# Side-chain replacements in an antibody Fv directed at ribosomal protein uL29

The binding site on large ribosomal subunit protein uL29, from unclassified Candidatus Dependentiae, poses a mixed chemical problem. A helix presents aromatic and aliphatic side chains among positively charged ones, then gives way to a loop with exposed polar backbone. A binder has to cover the nonpolar surface without leaving buried charges or peptide groups unpaired.

Target sequence: MKEKKDLKKLDAVALKQEVDSLRKELFNLRLNKITGQVKDYTQFGKLKVQIARALTFITQQEQAKSQEFENKKS

Starting Fv: VH: QVQLVQSGAEVKKPGSSVKVSCKASGYTFSDFFMSWVRQAPGQGLEYLGIIDPVVLYPNYNEKFKGRVTITADKSTSTAYMELSSLRSEDTAVYYCARIPIGDDGTPDNREVWGQGTMVTVSS VL: DVVMTQSPLSLPVTLGQPASISCRSSQSLLNSNGKSILYWFQQRPGQSPRRLIYKASNRDSGVPDRFSGSGSGTDFTLKISRVEAEDVGVYYCMQFNTAQITFGQGTKLEIK

In silico complex, binder last:
Amino acid sequence: MKEKKDLKKLDAVALKQEVDSLRKELFNLRLNKITGQVKDYTQFGKLKVQIARALTFITQQEQAKSQEFENKKS
Amino acid sequence: QVQLVQSGAEVKKPGSSVKVSCKASGYTFSDFFMSWVRQAPGQGLEYLGIIDPVVLYPNYNEKFKGRVTITADKSTSTAYMELSSLRSEDTAVYYCARIPIGDDGTPDNREVWGQGTMVTVSS
Amino acid sequence: DVVMTQSPLSLPVTLGQPASISCRSSQSLLNSNGKSILYWFQQRPGQSPRRLIYKASNRDSGVPDRFSGSGSGTDFTLKISRVEAEDVGVYYCMQFNTAQITFGQGTKLEIK
């Protein structure tokens, strides 16, 4: 079952936790390939896309925080 | 020819850190996991951790969690292992080894080990 | 952690005689495909380890056929049918059924 999380609603801490969880899933999928247990590899692409999206949202939130901090200094 | 070449021997003081490099050649670096294993003098093999260079996700031996950091640089085909807060019992030869894929045992898909890096921790 | 226990830890052998090394895991190493994710390594004096056997019973390329692995689940054996001088070294079993890779303590094979 494929589902698309609403990453826009997660704060930076939650996004980093989600990236870690997704990377662990992808690591385990690739580990299963190494041990000869791979049955369905279609999830590899989906996980890579989800990781990329989560990292983009982290960057956007960090840019927004940097902009907010700069504004307070003025 | 598949080759893993490690950085040279190091002498360190307790409390410091060491970073060992492992440069891969002769194969597509991102196609294999890279593992790190150490061997204290006269002792057996001890796993430190593994990294997937595609995902850049390391998995560490829990014994070393908080002291070990494993990274990889795809652009230079180099893996790194850093061990912090060194103690005398960390004196060992540190090896990198690529993890073979699949079951076929062919020369192109075989396990390959680096030559080892002696790290000596003494005051 | 999966504990790997080797026996014996020291194995003096007469040239040309067989040798047998046991490895036991604290939990099953069977994967979902019924293969045991158990490996055997040889470390000759002064050298890096070399894999001999992958997935319990398969010889790596270039490994002499006098080496054989057997067993499944939790009990595994490495056999050398006729020990040669170049077989001197330490032999390790290793499990990779989880990312928490663990090794046996090693078995030192010596010519007596």
């Amino acid at each position: 079952m494929k589902e698309k999380k609403d990453l826009k609603k997660l704060d930076a801490v939650a996004l980093k936790q989600e990236v870690d969880s997704l990377r662990k899933e992808l690591f385990n999928l690739r580990l299963n390939k190494i041990t000869g247990q791979v049955k369905d590899y279609t999830q590899f692409g989906k996980l890579k896309v989800q990781i990329a999206r989560a990292l983009t949202f982290i960057t956007q939130q960090e840019q927004a925080k940097s902009q907010e901090f700069e504004n307070k200094k003025s | 020819q598949v080759q893993l070449v490690q950085s040279g021997a190091e002498v360190k003081k307790p409390g410091s850190s060491v970073k060992v490099s492992c440069k891969a050649s002769g194969y597509t670096f991102s196609d294999f996991f890279m593992s790190w294993v150490r061997q204290a003098p006269g002792q057996g093999l001890e796993y430190l951790g593994i990294i997937d260079p595609v995902v850049l996700y390391p998995n560490y031996n829990e014994k070393f969690k908080g002291r070990v950091t494993i990274t990889a640089d795809k652009s230079t085909s180099t893996a790194y292992m850093e061990l912090s807060s060194l103690r005398s019992e960390d004196t060992a030869v540190y090896y990198c080894a690529r993890i073979p894929i699949g079951d076929d045992g062919t020369p192109d898909n075989r396990e390959v080990w680096g030559q080892g890096t002696m790290v000596t921790v003494s005051s | 952690d999966v504990v790997m226990t080797q026996s014996p830890l020291s194995l003096p052998v007469t040239l040309g005689q067989p040798a047998s090394i046991s490895c036991r895991s604290s939990q099953s190493l069977l994967n979902s495909n019924g293969k045991s994710i158990l490996y055997w390594f040889q470390q000759r004096p002064g050298q890096s380890p070399r894999r001999l056997i992958y997935k319990a019973s398969n010889r790596d390329s270039g490994v002499p056929d006098r080496f054989s692995g057997s067993g499944s689940g939790t009990d595994f054996t490495l056999k050398i049918s006729r020990v040669e001088a170049e077989d001197v070294g330490v032999y390790y079993c290793m499990q990779f059924n989880t990312a928490q890779i663990t090794f046996g303590q090693g078995t030192k094979l010596e010519i007596k």

All structures and binding effects described here are computed, and none is measured. Numbering is sequential along each chain and follows no antibody scheme. Binder residues carry the prefix VH or VL, and residues without a prefix belong to the target. Each variant is built on and compared with the reference, the best design up to that point.

In the starting model, VH CDR-H1 and CDR-H2 cover the helix between R23 and I34, while VL CDR-L3 reaches L31 and CDR-L1 meets T35, G36 and Q37.

## VL S32G

The VL S32G replacement leaves the predicted interaction essentially undisturbed. VL S32, in CDR-L1, only grazes Q37 and K39, and glycine makes no lasting contact with the target. The serine side chain therefore seems to contribute little. The starting design remains the reference.

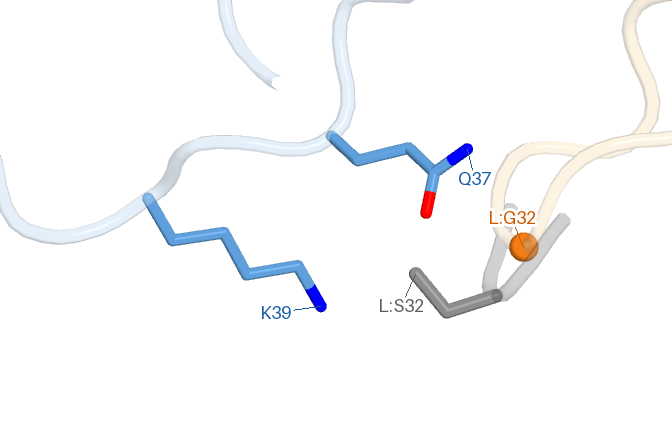
VL S32G, with the old side chain in gray, the new residue in orange and target Q37 and K39 in blue. Only one of the repeated predictions is pictured each time, with dashes for its possible hydrogen bonds; only those that persist from model to model count as bonds in the text.

## VH N59R

Against the target, the VH N59R variant is predicted to perform on par with the reference. Both side chains at this CDR-H2 position lie against F27, and arginine adds a hydrogen bond to N28. The cost of desolvating and ordering a long, charged side chain may cancel the value of that bond. The replacement is not kept.

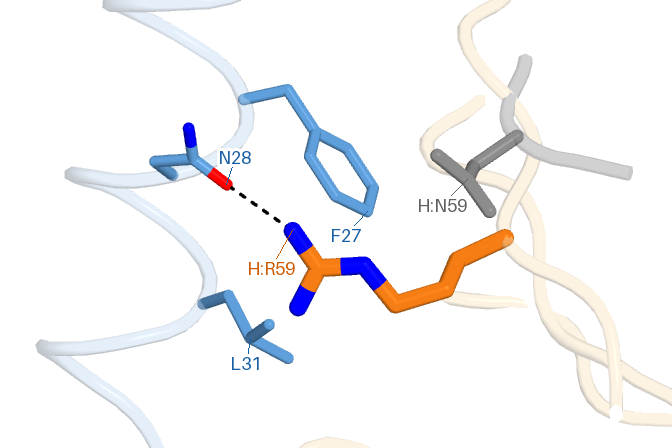
VH N59R with target F27, N28 and L31.

## VL S32I and VL N97L

The variant carrying VL S32I and VL N97L is expected to associate with the target more readily than the reference. VL I32 rests against Q37 and K39, which serine only brushes. In CDR-L3, VL L97 reaches Q37, whereas asparagine has no stable contact. VL I37 meanwhile loses its packing against T35.

Larger aliphatic groups plausibly suit the methylene stretches of glutamine and lysine, although the gain cannot be assigned to either replacement alone. Both are carried into the new reference.

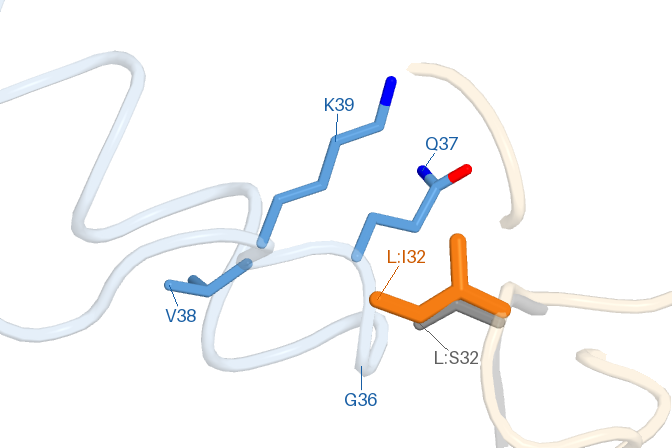
VL S32I with target G36, Q37, V38 and K39, the old binder superimposed on the new pose.

## VH Y57V

VH Y57V can be regarded as an upgrade to predicted binding. In the reference, this CDR-H2 tyrosine contacts K24 and F27. Valine keeps both contacts and also meets R23, although VL I32 loses its contact with K39. A compact branched group may fit this stretch of helix more easily than a phenol ring does. The variant becomes the reference.

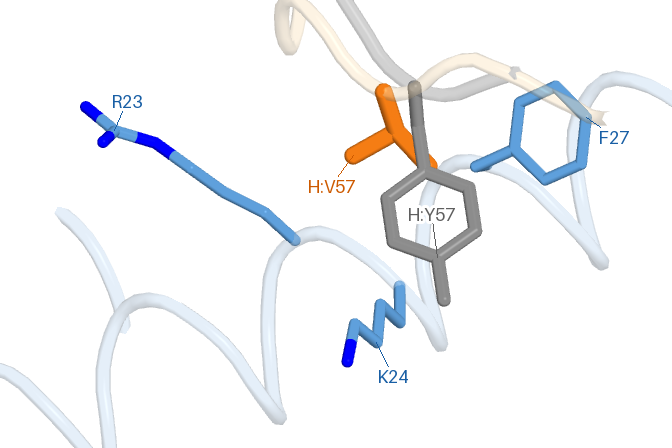
VH Y57V with target R23, K24 and F27.

## VH D52R

With VH D52R in place, the binder is predicted to underperform the reference by a wide margin. VH D52, in CDR-H2, sits against F27 and R30 and forms a salt bridge with the latter. The variant has no reliable modelled pose, so its contacts are unknown. Loss of the ion pair, with a bulky positive group placed near R30, is a likely cause. Aspartate is retained.

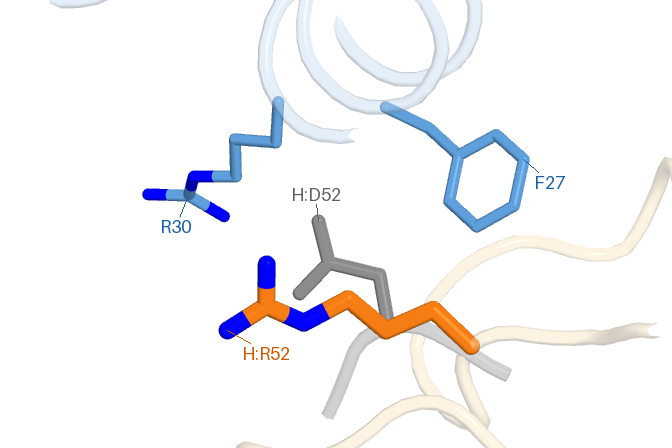
VH D52R with target F27 and R30.

## VH D52G and VL N31S

If VH D52G and VL N31S were made together, binding would be expected to suffer severely. Glycine removes the carboxylate that pairs with R30. Serine shortens a CDR-L1 asparagine that hydrogen bonds to the backbone of T35 and G36 and lies against G36 and Q37. The complex cannot be modelled with confidence, and either change could be responsible. Neither is kept.

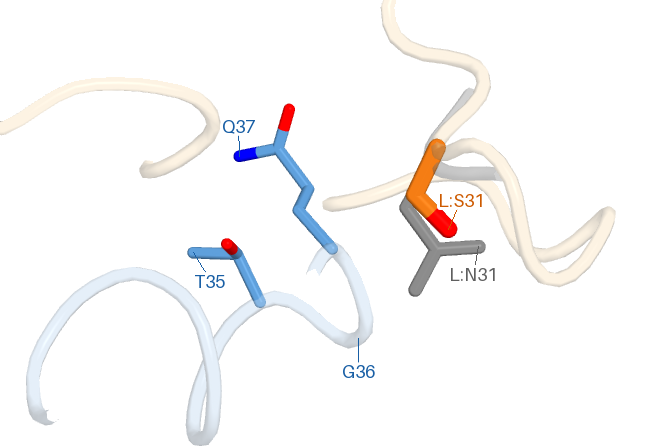
VL N31S with target T35, G36 and Q37.

## VH F33Y and VH P100Q

Due to VH F33Y and VH P100Q, the predicted interaction is strongly undermined. VH F33, in CDR-H1, spans F27, R30, L31 and I34. Tyrosine keeps all but R30 and hydrogen bonds to the L31 backbone. In CDR-H3, glutamine gives up the proline's marginal contact with I34. VL I32 gains a backbone bond to G36 and contact with K39, while VL N31 loses its bond to G36.

A hydroxyl may be costly in this nonpolar patch, or removing proline may loosen CDR-H3, but the two effects are not separated. The reference stands.

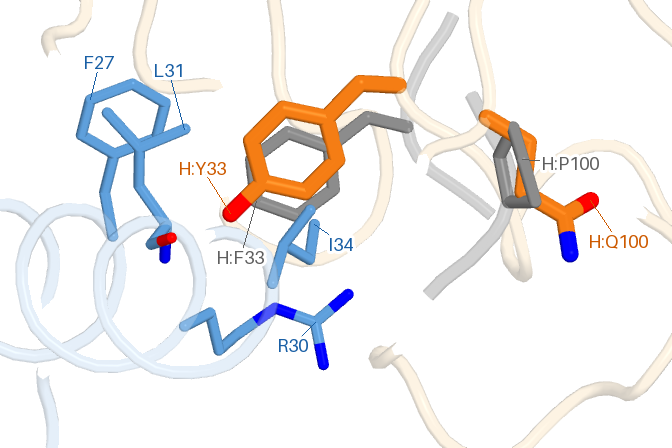
VH F33Y and VH P100Q with target F27, R30, L31 and I34.

## VH V55L and VL F96L

The variant with VH V55L and VL F96L is computed to perform about as well as the reference. In CDR-H2, leucine keeps the valine's contacts with L26 and F27 and trades R23 for R30. In CDR-L3, the phenylalanine's packing against L31 and I34 gives way to a glancing contact with T35. VL I32 gains a backbone bond to G36 as VL N31 loses its own bond there, and VL L97 settles against Q37. These gains and losses may balance, and neither replacement is carried forward.

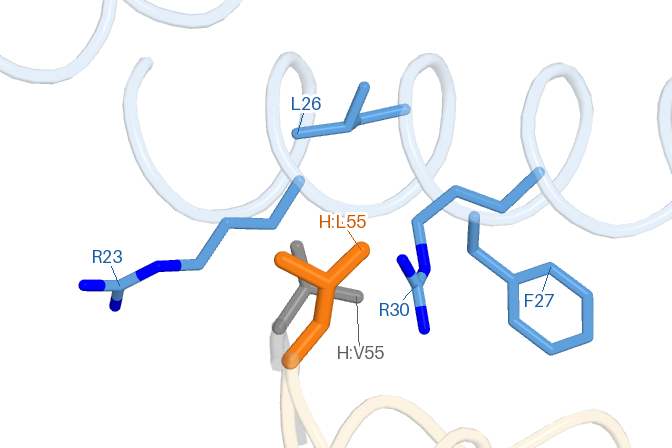
VH V55L with target R23, L26, F27 and R30.

## VL I37Y and VL F96M

The variant carrying VL I37Y and VL F96M is predicted to associate far less readily than the reference. Beforehand, VL I37 in CDR-L1 skims T35 and VL F96 covers L31 and I34. Afterwards, no dependable pose emerges. Since the preceding variant tolerates loss of the VL F96 ring, crowding by tyrosine near the helix end is plausible, though methionine may also contribute. Both replacements are set aside.

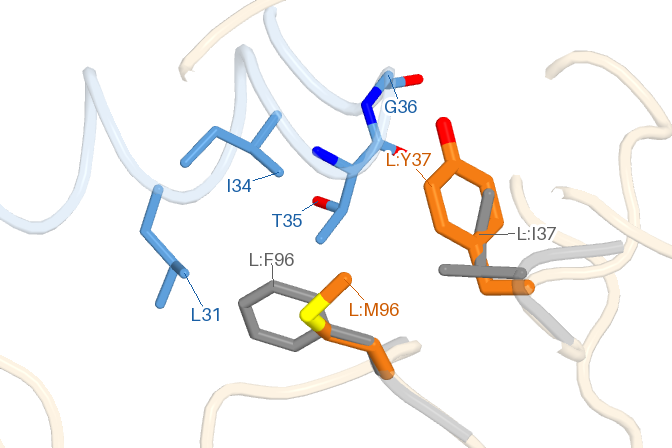
VL F96M and VL I37Y with target L31, I34, T35 and G36, the variant superimposed on the earlier design's pose.

## VH D52G and VL N31D

Together, VH D52G and VL N31D amount to a major downgrade in predicted binding. The pose is too uncertain to assign contacts. Glycine again removes the partner of R30. Aspartate preserves the shape of VL N31 but lacks its amide NH2, so it cannot donate hydrogen bonds to backbone carbonyls at T35 and G36. Because VH D52G accompanies it, its own cost is unknown. The reference is unchanged.

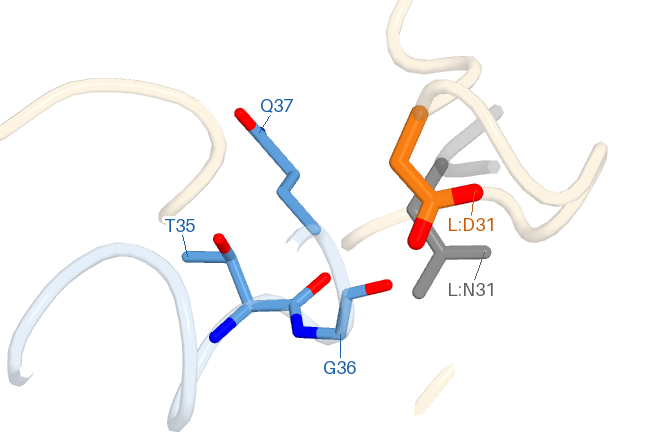
VL N31D with target T35, G36 and Q37.

## VL N31H

With VL N31H alone, the modelled binder falls far short of the reference. No trustworthy pose is obtained, and here the loss can be traced to a single position. Histidine can form hydrogen bonds, but its larger ring probably cannot reproduce the way asparagine fits the backbone of T35 and G36. VL N31 is retained.

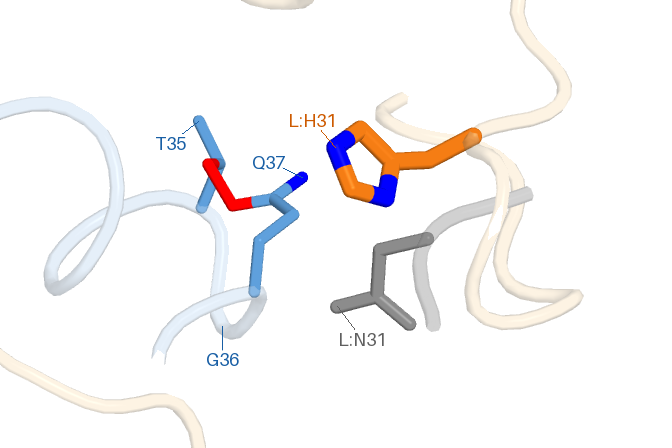
VL N31H with target T35, G36 and Q37.

## VL I37N

If VL I37N were made, binding would be expected to improve. Isoleucine makes only faint contact with T35, whereas asparagine hydrogen bonds to its backbone. Nearby, the VL I32 backbone gains bonds to G36 and Q37, and that residue again contacts K39. Two bonds are lost, from VL N31 to G36 and from the VL L97 backbone to Q37.

A small polar side chain appears to suit the exposed peptide groups at the helix end better than a bulky one, consistent with the tyrosine variant. This design becomes the reference.

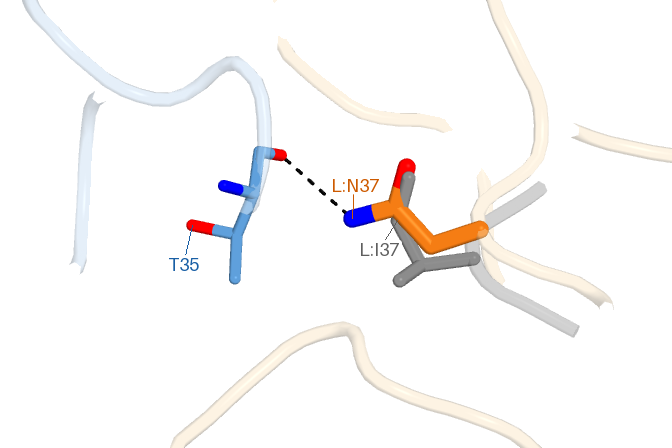
VL I37N with target T35.

## VH D52V and VH I101V

Due to VH D52V and VH I101V, the computed interaction is greatly weakened. VH V52 is close to aspartate in size but cannot form the salt bridge to R30. VH I101V trims a CDR-H3 side chain that rests on I34. The variant cannot be placed reliably on the target. Loss of the charge would fit the earlier VH D52 variants, although the trimming may add to the effect. Neither replacement is kept.

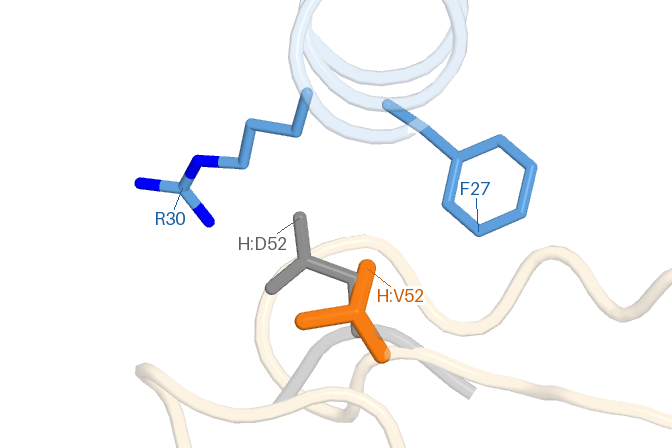
VH D52V with target F27 and R30.

## VH I50F and VH V55I

Against the target, the variant with VH I50F and VH V55I is predicted to perform far worse than the reference. In CDR-H2, VH F50 adds L31 to the isoleucine's contact with F27, while VH I55 keeps L26 and F27 and exchanges R23 for R30. VH V57 loses R23 and K24, and VL N31 no longer lies against G36. New hydrogen bonds join VH G102 to the I34 backbone and VL N33 to the G36 backbone.

Added bulk may push CDR-H2 away from one end of the site. A similar exchange is tolerated in the VH V55L variant, which casts suspicion on the phenylalanine without isolating it. The reference stands.

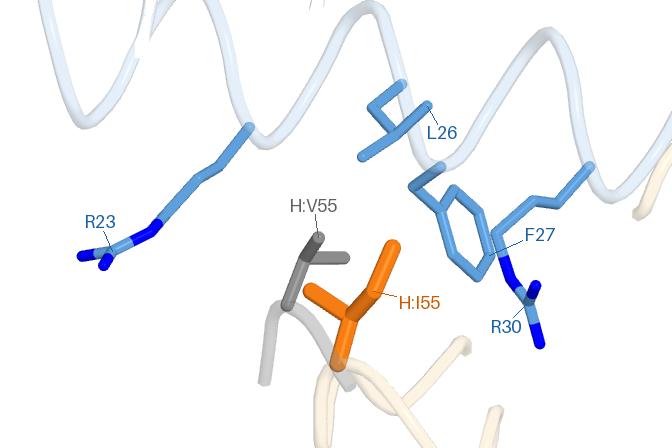
VH V55I with target R23, L26, F27 and R30.

## VH F33L

The VH F33L variant is expected to associate much less readily than the reference. Of the phenylalanine's contacts with F27, R30, L31 and I34, leucine keeps only I34. VH V57 also loses R23, and VL I32 loses its backbone bond to G36. New hydrogen bonds from VH S30, VL N33 and VL K55 evidently do not compensate. The broad ring seems necessary to bridge successive turns of the helix, and it is retained.

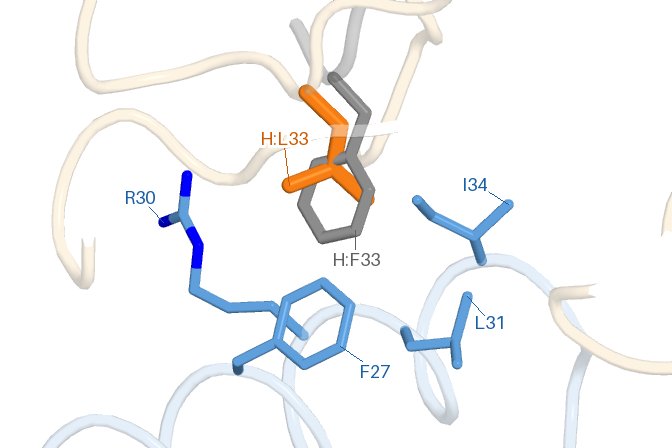
VH F33L with target F27, R30, L31 and I34.

## VH V54L and VH R110K

The pair VH V54L and VH R110K counts as an upgrade to modelled binding. In CDR-H2, leucine lies against R30, as valine does. In CDR-H3, neither VH R110 nor VH K110 has a persistent target contact. Hydrogen bonds appear from the VH S30 backbone to R30, from VL N33 to the G36 backbone and from VL K55 to the I34 backbone, while VL I32 loses its bond to G36.

Leucine may cover the arginine's aliphatic stem more fully, but the contacts do not settle the cause, since the same new bonds appear with VH F33L. Both replacements enter the reference.

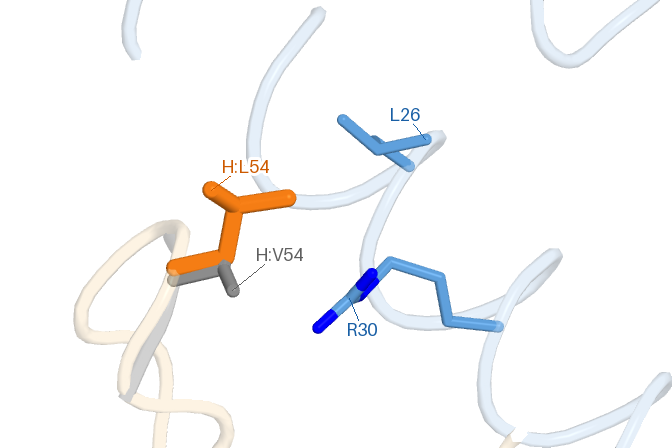
VH V54L with target L26 and R30.

## VH D52S and VH N59R

With VH D52S and VH N59R in place, the binder is predicted to underperform the reference. Serine stays against F27 but loses both the packing and the salt bridge with R30. Arginine again keeps F27 and hydrogen bonds to N28. The VH D31 backbone gains a bond to R30, and VH I101 loses contact with I34. As VH N59R alone is about neutral in the starting design, the missing ion pair is the likelier cause. Neither replacement is kept.

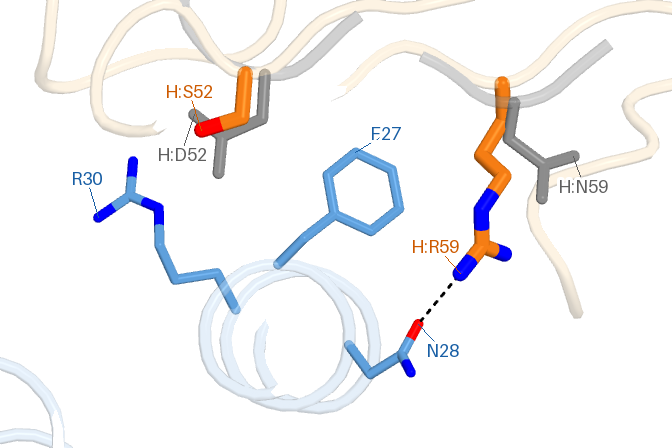
VH D52S and VH N59R with target F27, N28 and R30.

## VL I32H and VL F96N

If VL I32H and VL F96N were made, binding is predicted to be badly compromised. Histidine keeps the isoleucine's contacts with Q37 and adds hydrogen bonds with Q37 and K39, but no longer packs against K39. VL N96 only skims I34 and T35, where phenylalanine covers both and L31. VL N31 loses packing against Q37, VL N37 loses packing against T35, and VL K55 loses its bond to I34.

Extra polar contacts seem a poor exchange for nonpolar coverage, though the share of each replacement is unresolved. The reference is unchanged.

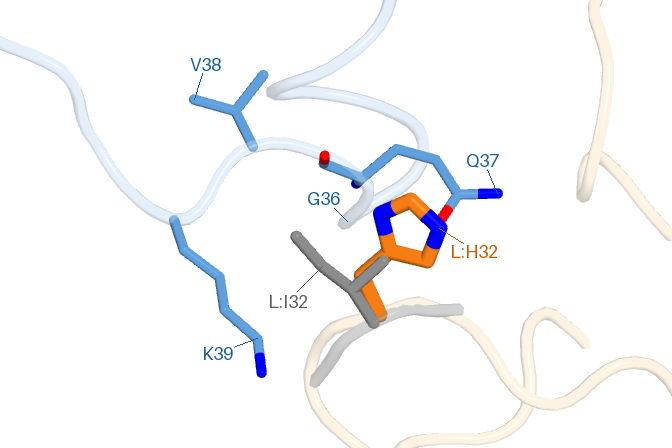
VL I32H with target G36, Q37, V38 and K39.

## Combined replacements: VH V54L, Y57V and R110K with VL S32I, I37N and N97L

The best design overall carries these six replacements. It is predicted to bind far better than the starting Fv, and its interface is modelled with confidence.

Final Fv: VH: QVQLVQSGAEVKKPGSSVKVSCKASGYTFSDFFMSWVRQAPGQGLEYLGIIDPLVLVPNYNEKFKGRVTITADKSTSTAYMELSSLRSEDTAVYYCARIPIGDDGTPDNKEVWGQGTMVTVSS VL: DVVMTQSPLSLPVTLGQPASISCRSSQSLLNINGKSNLYWFQQRPGQSPRRLIYKASNRDSGVPDRFSGSGSGTDFTLKISRVEAEDVGVYYCMQFLTAQITFGQGTKLEIK

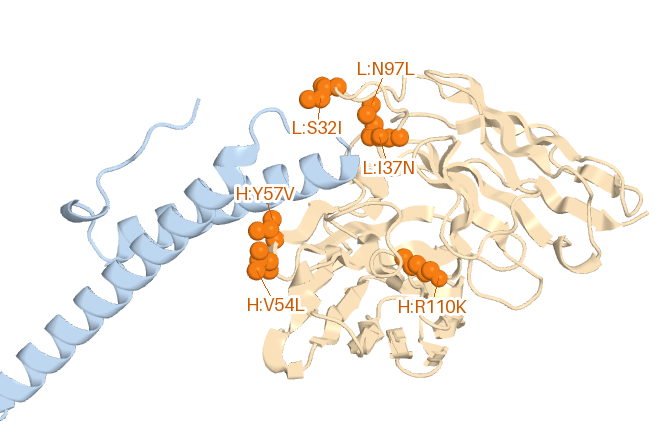
The whole final complex, with the target in pale blue, the binder in pale orange and side chains that differ from the start as orange spheres.

## What the predictions favor at this site

On the helix, the predictions favor phenylalanine at VH 33, spanning F27, R30, L31 and I34, and aspartate at VH 52, paired with R30. Every variant that replaces either ranks lower. Aliphatic side chains surround this core: VH I50, VH V55 and VH V57 around F27, VH L54 against R30, and VH I99 and VH I101 at I34.

Where the helix ends, the preference shifts to small amides that can hydrogen bond to the target backbone, namely asparagine at VL 31 and VL 37. Nonpolar residues at VL 32 and VL 97 are favored as a pair. VL 96 appears to suit a hydrophobic side chain, with phenylalanine retained and leucine tolerated in one combination.

The predictions argue against removing or reversing the VH D52 charge, shrinking VH F33 or placing histidine at VL 31. Paired variants also suggest caution with aromatic bulk at VH 50 or VL 37 and with added polarity at VH 33 or VL 96. An extra hydrogen bond does not by itself signal improvement, and the favored designs gain such bonds while keeping the aromatic packing and the salt bridge intact.